# Residue replacements in a minibinder against a polymerase beta nucleotidyltransferase domain

The target is a polymerase beta nucleotidyltransferase domain-containing protein from Methanosarcinales.

Target sequence: MKNMLKNMELIKQKEYCIPIEEYFEIVAKKVDVYAVLLFGSVARGNAKPFRSYESDIDIIVVINDIPLDLGKRMLYKIDVESGTQSRVQAIWMTPKELEEHIEAKSDYILEAFESGIILFDPEGFIQQKRSDLFIELKTKGVSRLKWGWSWNIKAGEVVEM

Starting binder: MKVKLSEDGKLYLLENNGFSEEDKKAFLKAFSNRKIGEAGLFMYESELFGSQYIFLSSDGRLIKFNADDEEAKKIYEKLKKDPDSDLEELK

Every structure and every effect on binding described here is a computed prediction, not a measurement.

## L90I

L90I is predicted to leave affinity about the same, so the starting design remains the parent, the best binder so far. Leucine in this binder loop rests against the target's W147, and so does isoleucine. Either greasy side chain apparently suits the tryptophan ring.

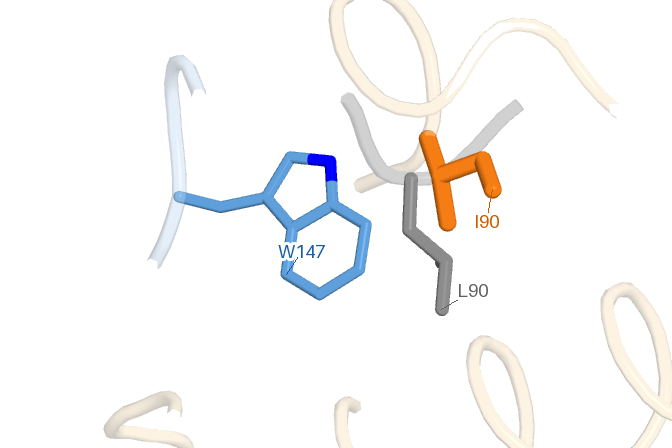
L90I beside the target's W147, with the old side chain gray, the new one orange and target residues blue. Dashes in these pictures mark polar contacts in a single prediction; only those that persist from model to model count as bonds in the text.

## L48F and N66S

With L48F and N66S, recognition of the target is expected to improve. Neither original loop residue makes steady contact. The larger F48 reaches the target's L70 and H101, while S66 only grazes its D107 and Y108. Added nonpolar contact is a plausible explanation, though the replacements are not tested separately. This mutant becomes the parent.

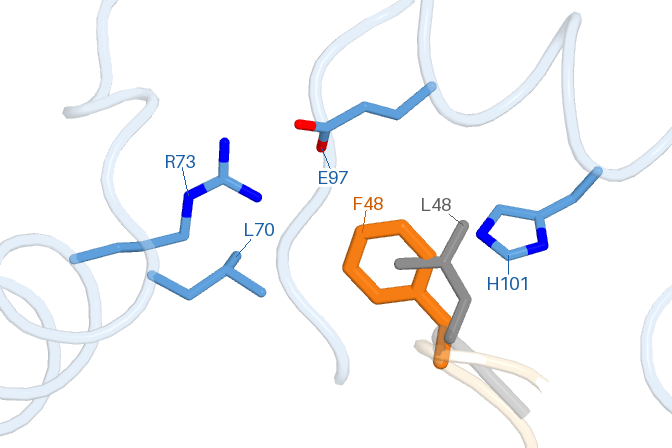
L48F with target residues L70, R73, E97 and H101.

## S6T and N17P

Carrying S6T and N17P, the binder holds the target about as firmly in the prediction. Threonine, like serine, merely brushes the target's A155 and G156 from the first strand, and loop position 17 makes no steady contact either way. Elsewhere, gains and losses may cancel: the binder's F48 and F49 leave the target's H101, while F49 finds its F39 and A112. The parent stays.

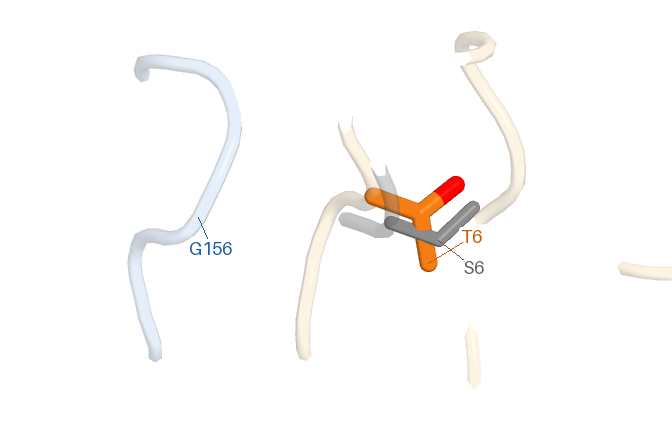
S6T near the target's G156.

## E47S, F48M and K64E

The E47S, F48M and K64E mutant is predicted to perform worse than the parent and is dropped. In the binder's loop, S47 loses a faint touch on the target's L70, and M48 gives up the target's L70 and H101.

On the fifth strand, E64 keeps its backbone pairing with the target's W149. However, it loses lysine's contacts with target residues W151 and M161 and its hydrogen bonds to the backbone of A104 and K105. It also puts a negative charge against the target's D107. Lost packing and repulsion could both contribute.

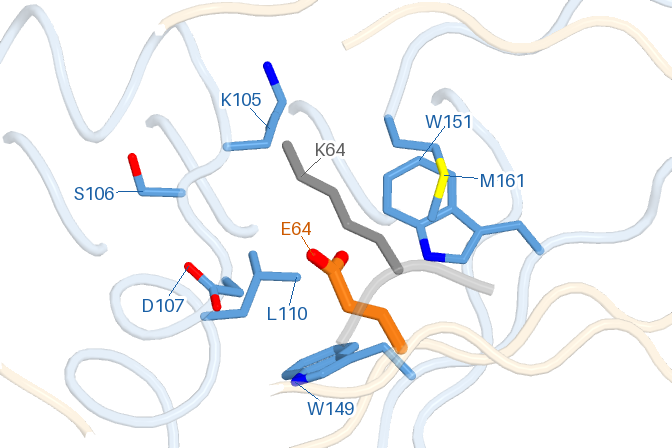
K64E among target residues K105, S106, D107, L110, W149, W151 and M161.

## S6T, G18I and S46D

Together, S6T, G18I and S46D are predicted to outperform the parent, and all three are kept. T6 still only skims the target, but the other positions make contacts where they had no steady ones. I18, in a loop, lays a hydrocarbon side chain against the target's A104, and D46, on the third strand, hydrogen-bonds to its H101. The binder's F48 and F49 also reach the target's M93. A broader hold on this helical patch probably explains the gain.

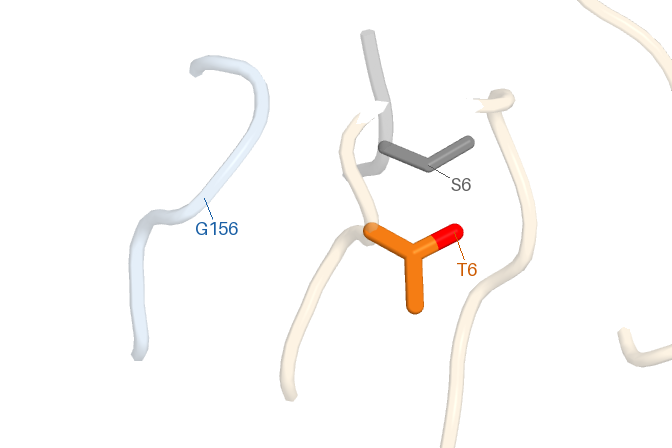
S6T next to the target's G156.

## L5E and K91R

The L5E and K91R pair is predicted to reduce affinity sharply and is discarded. The binder's L5 nestles against target residues I153, K154 and A155 and pairs its backbone with G156 and E157. Glutamate holds none of these. At the binder's far end, R91 only grazes the target's K146 and W147, where lysine sat closely.

The pose shifts, and the binder's M1 loses the target's M161. A charge in place of a hydrophobic anchor may loosen the first strand, although K91R could share the blame.

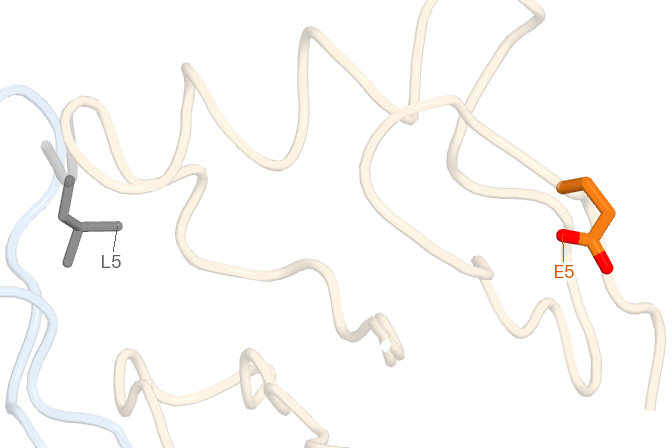
L5E, with no target residue close enough to be drawn.

## N17P and F48L

N17P with F48L brings a predicted gain in affinity, and this mutant becomes the parent. P17 trades asparagine's hydrogen bonds for close contact with the target's E100, E103 and A104. L48 retains the target's L70, M93 and H101 but lets go of its I91 and E97.

Both replacements look different in context. Proline made no steady contact earlier, and perhaps the neighboring I18 now helps seat the loop. Leucine's return suggests that position 48 need not be aromatic.

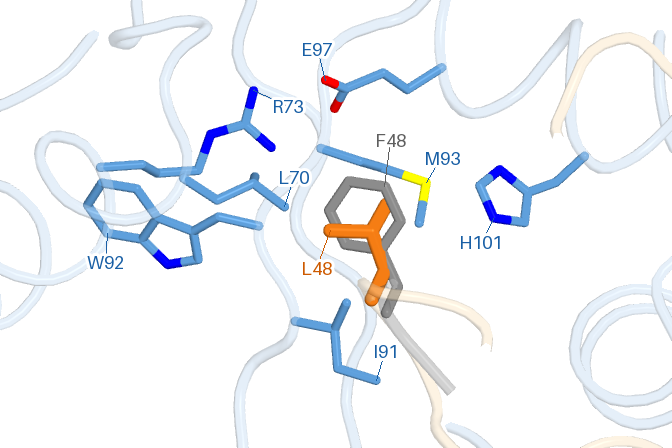
F48L with target residues L70, R73, I91, W92, M93, E97 and H101.

## S51P

Making S51P is expected to improve recognition, and it is carried forward. Position 51, on the fourth strand, hydrogen-bonds through its backbone to the target's Y108 both before and after. The gains are next door, where the binder's Q52 and Y53 newly engage the target's D107. Proline restricts backbone motion, so it may hold this segment in a favorable shape.

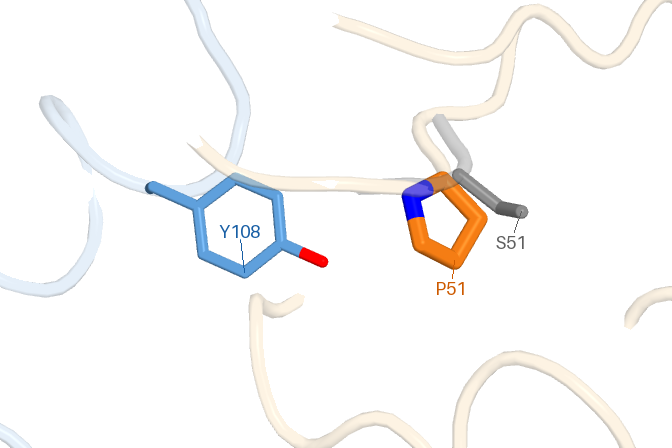
S51P beside the target's Y108.

## F49M, L56R and L90I

With F49M, L56R and L90I, the modelled binder holds the target far less firmly, so the parent stays. The binder's F49, on the fourth strand, sits among target residues I60, I91, M93, H101, Y108 and I109. Methionine reaches only the target's D107 and Y108. On the same strand, R56 loses leucine's light touch on the target's I153, while loop residue I90 moves from the target's W147 to its R144, L145 and K146.

Since L90I alone was neutral earlier, the emptied hydrophobic pocket is the leading suspect, though arginine may also contribute.

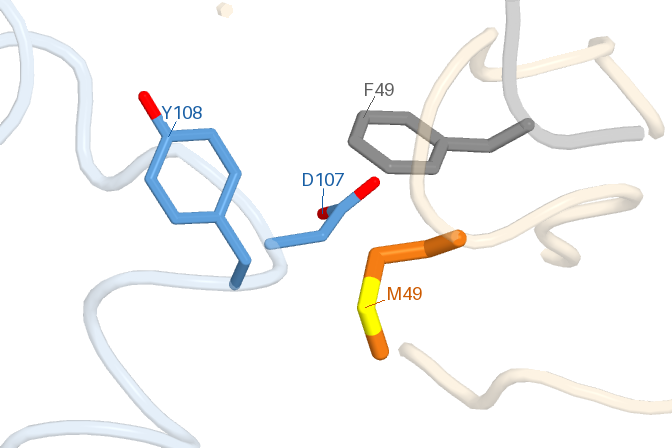
F49M with the target's D107 and Y108.

## M1Y and K64N

The M1Y and K64N mutant is predicted to fare worse than the parent and is set aside. At the start of the first strand, Y1 preserves methionine's contacts and adds the target's K105. The shorter, neutral N64 keeps the target's W149 and W151 and bonds to the backbone of its K105. It loses lysine's salt bridge to the target's D107 and its reach to S106, L110 and M161, which seems the likelier cause.

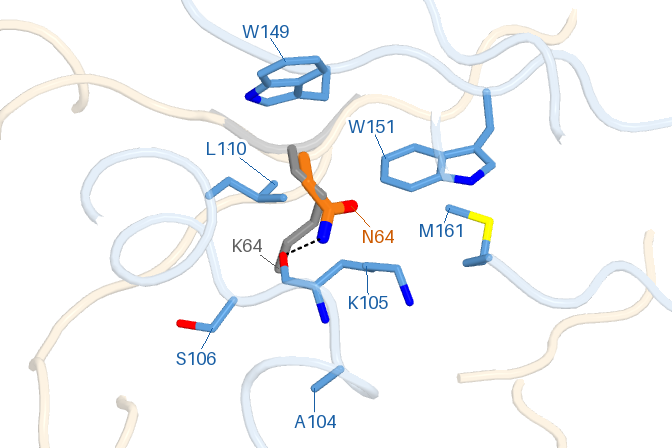
K64N among target residues A104, K105, S106, L110, W149, W151 and M161.

## I18N and A67L

Combining I18N and A67L gives a binder predicted to fall far short of the parent, and neither is kept. Polar N18 retains the target's A104 but loses its E100 and H101. The binder's small loop residue A67 fits against the target's Y108 and E111, whereas leucine lies against its W147 instead, perhaps for lack of room. The hydrogen bond from the binder's D46 to the target's H101 also disappears.

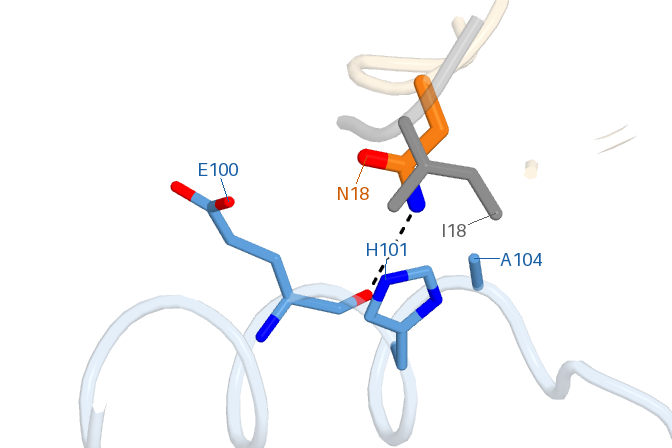
I18N with the target's E100, H101 and A104.

## E7A and L79V

E7A with L79V is predicted to reduce affinity, leaving the parent in place. Loop residue E7 lies against the target's G156, which alanine only brushes. In the binder's second helix, L79 reaches the target's W147, but the shorter valine has no steady contact. Trimming both side chains plausibly costs useful surface.

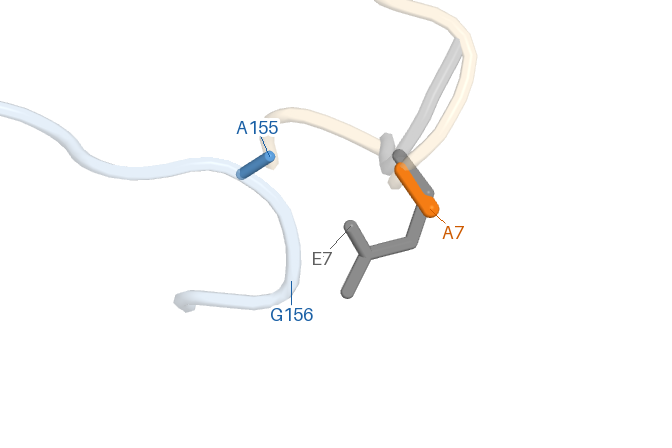
E7A near the target's A155 and G156.

## F65L and E88D

A loss of affinity is predicted for F65L with E88D, and the pair is dropped. F65, on the fifth strand, leans on the target's W147, while leucine hardly meets it. Loop position 88 stays marginal with either acid. The binder's I63 also loses that tryptophan, and its K64 loses the salt bridge, suggesting that the phenyl ring helps seat the strand.

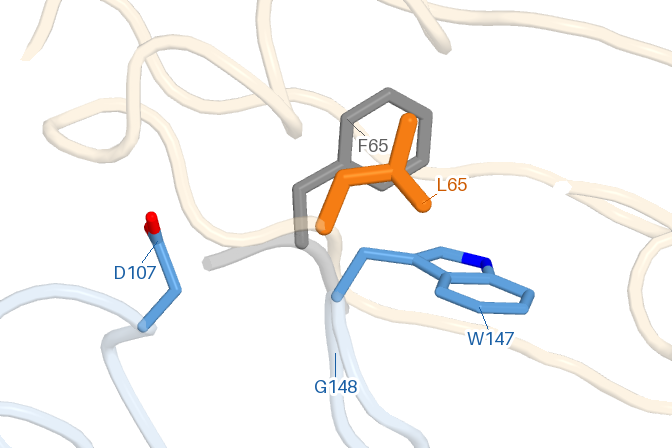
F65L with the target's D107, W147 and G148.

## Q52V and D69E

With Q52V and D69E, recognition is expected to deteriorate, so the parent stays. On the fourth strand, Q52 hydrogen-bonds to the target's S106 and the backbone of its D107. Valine remains against the target's D107 and Y108, but its side chain cannot form such bonds. In the second helix, E69 loses aspartate's hydrogen bond to the target's Y108 despite having the same charge. Length may matter here as well as polarity.

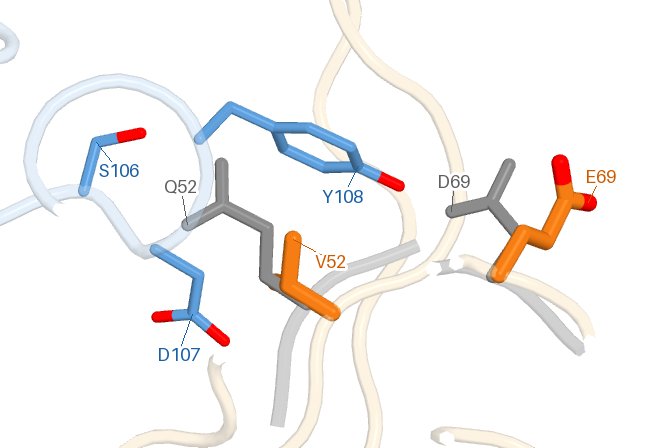
Q52V and D69E with the target's S106, D107 and Y108.

## K64S

With K64S alone, the binder is predicted to hold the target less firmly, and lysine is retained. Serine keeps the backbone pairing with the target's W149, but loses the salt bridge to its D107 and the contacts with its S106, L110, W151 and M161. New hydrogen bonds from the binder's S66 to the target's D107 do not appear to compensate. As the glutamate and asparagine mutants also suggest, this site seems to suit a long, positive side chain.

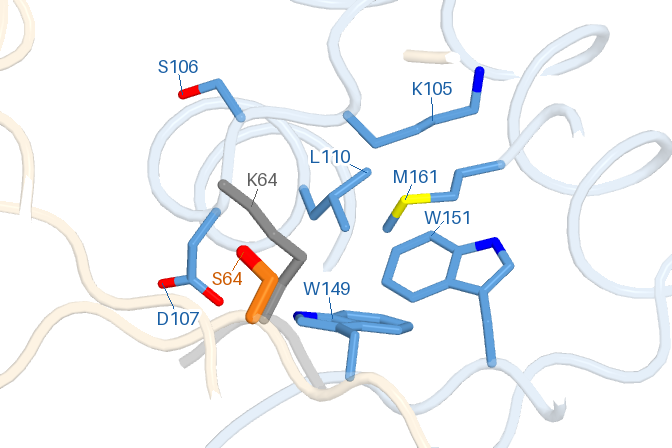
K64S among target residues K105, S106, D107, L110, W149, W151 and M161.

## The overall best design

The best design is the parent established by S51P, with a confidently modelled interface and far better predicted binding than the start. It carries S6T, N17P, G18I, S46D, S51P and N66S, with position 48 back at leucine.

Final binder: MKVKLTEDGKLYLLENPIFSEEDKKAFLKAFSNRKIGEAGLFMYEDELFGPQYIFLSSDGRLIKFSADDEEAKKIYEKLKKDPDSDLEELK

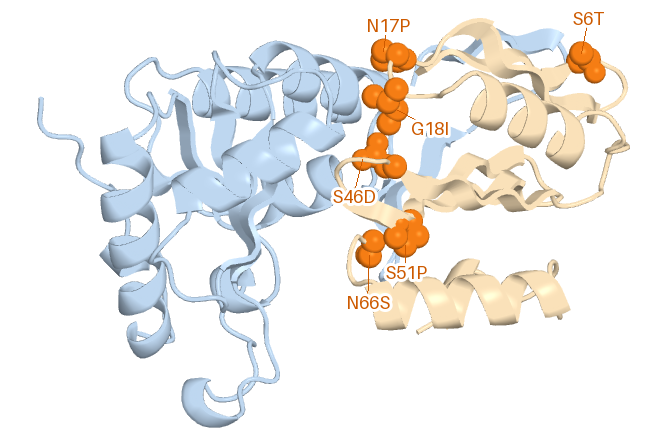
The final complex, with the target pale blue, the binder pale orange and side chains that differ from the start as orange spheres.

## What this target wants from a binder

The predictions favor a binder whose first and fifth strands pair with the target's backbone between W147 and M161. Hydrophobic side chains support that pairing: the binder's L5 meets the target's I153 to A155, and its I63, F65, L79 and L90 gather around the target's W147.

Against the target's helical patch, they favor the binder's aromatic F49 in the pocket, leucine or phenylalanine at 48, nonpolar P17 and I18, a small A67 and a rigid P51. Polar residues do well where they reach a partner: the binder's D46, Q52, K64 and D69 meet the target's H101, S106, D107 and Y108, respectively.

The predictions disfavor a charge at binder position 5, a polar residue at 18, bulk at 67, loss of the rings at 49 and 65, and shorter side chains at 64 and 79. Of these warnings, only the one for position 64 rests on a replacement tested alone; the others are inferred from combined changes.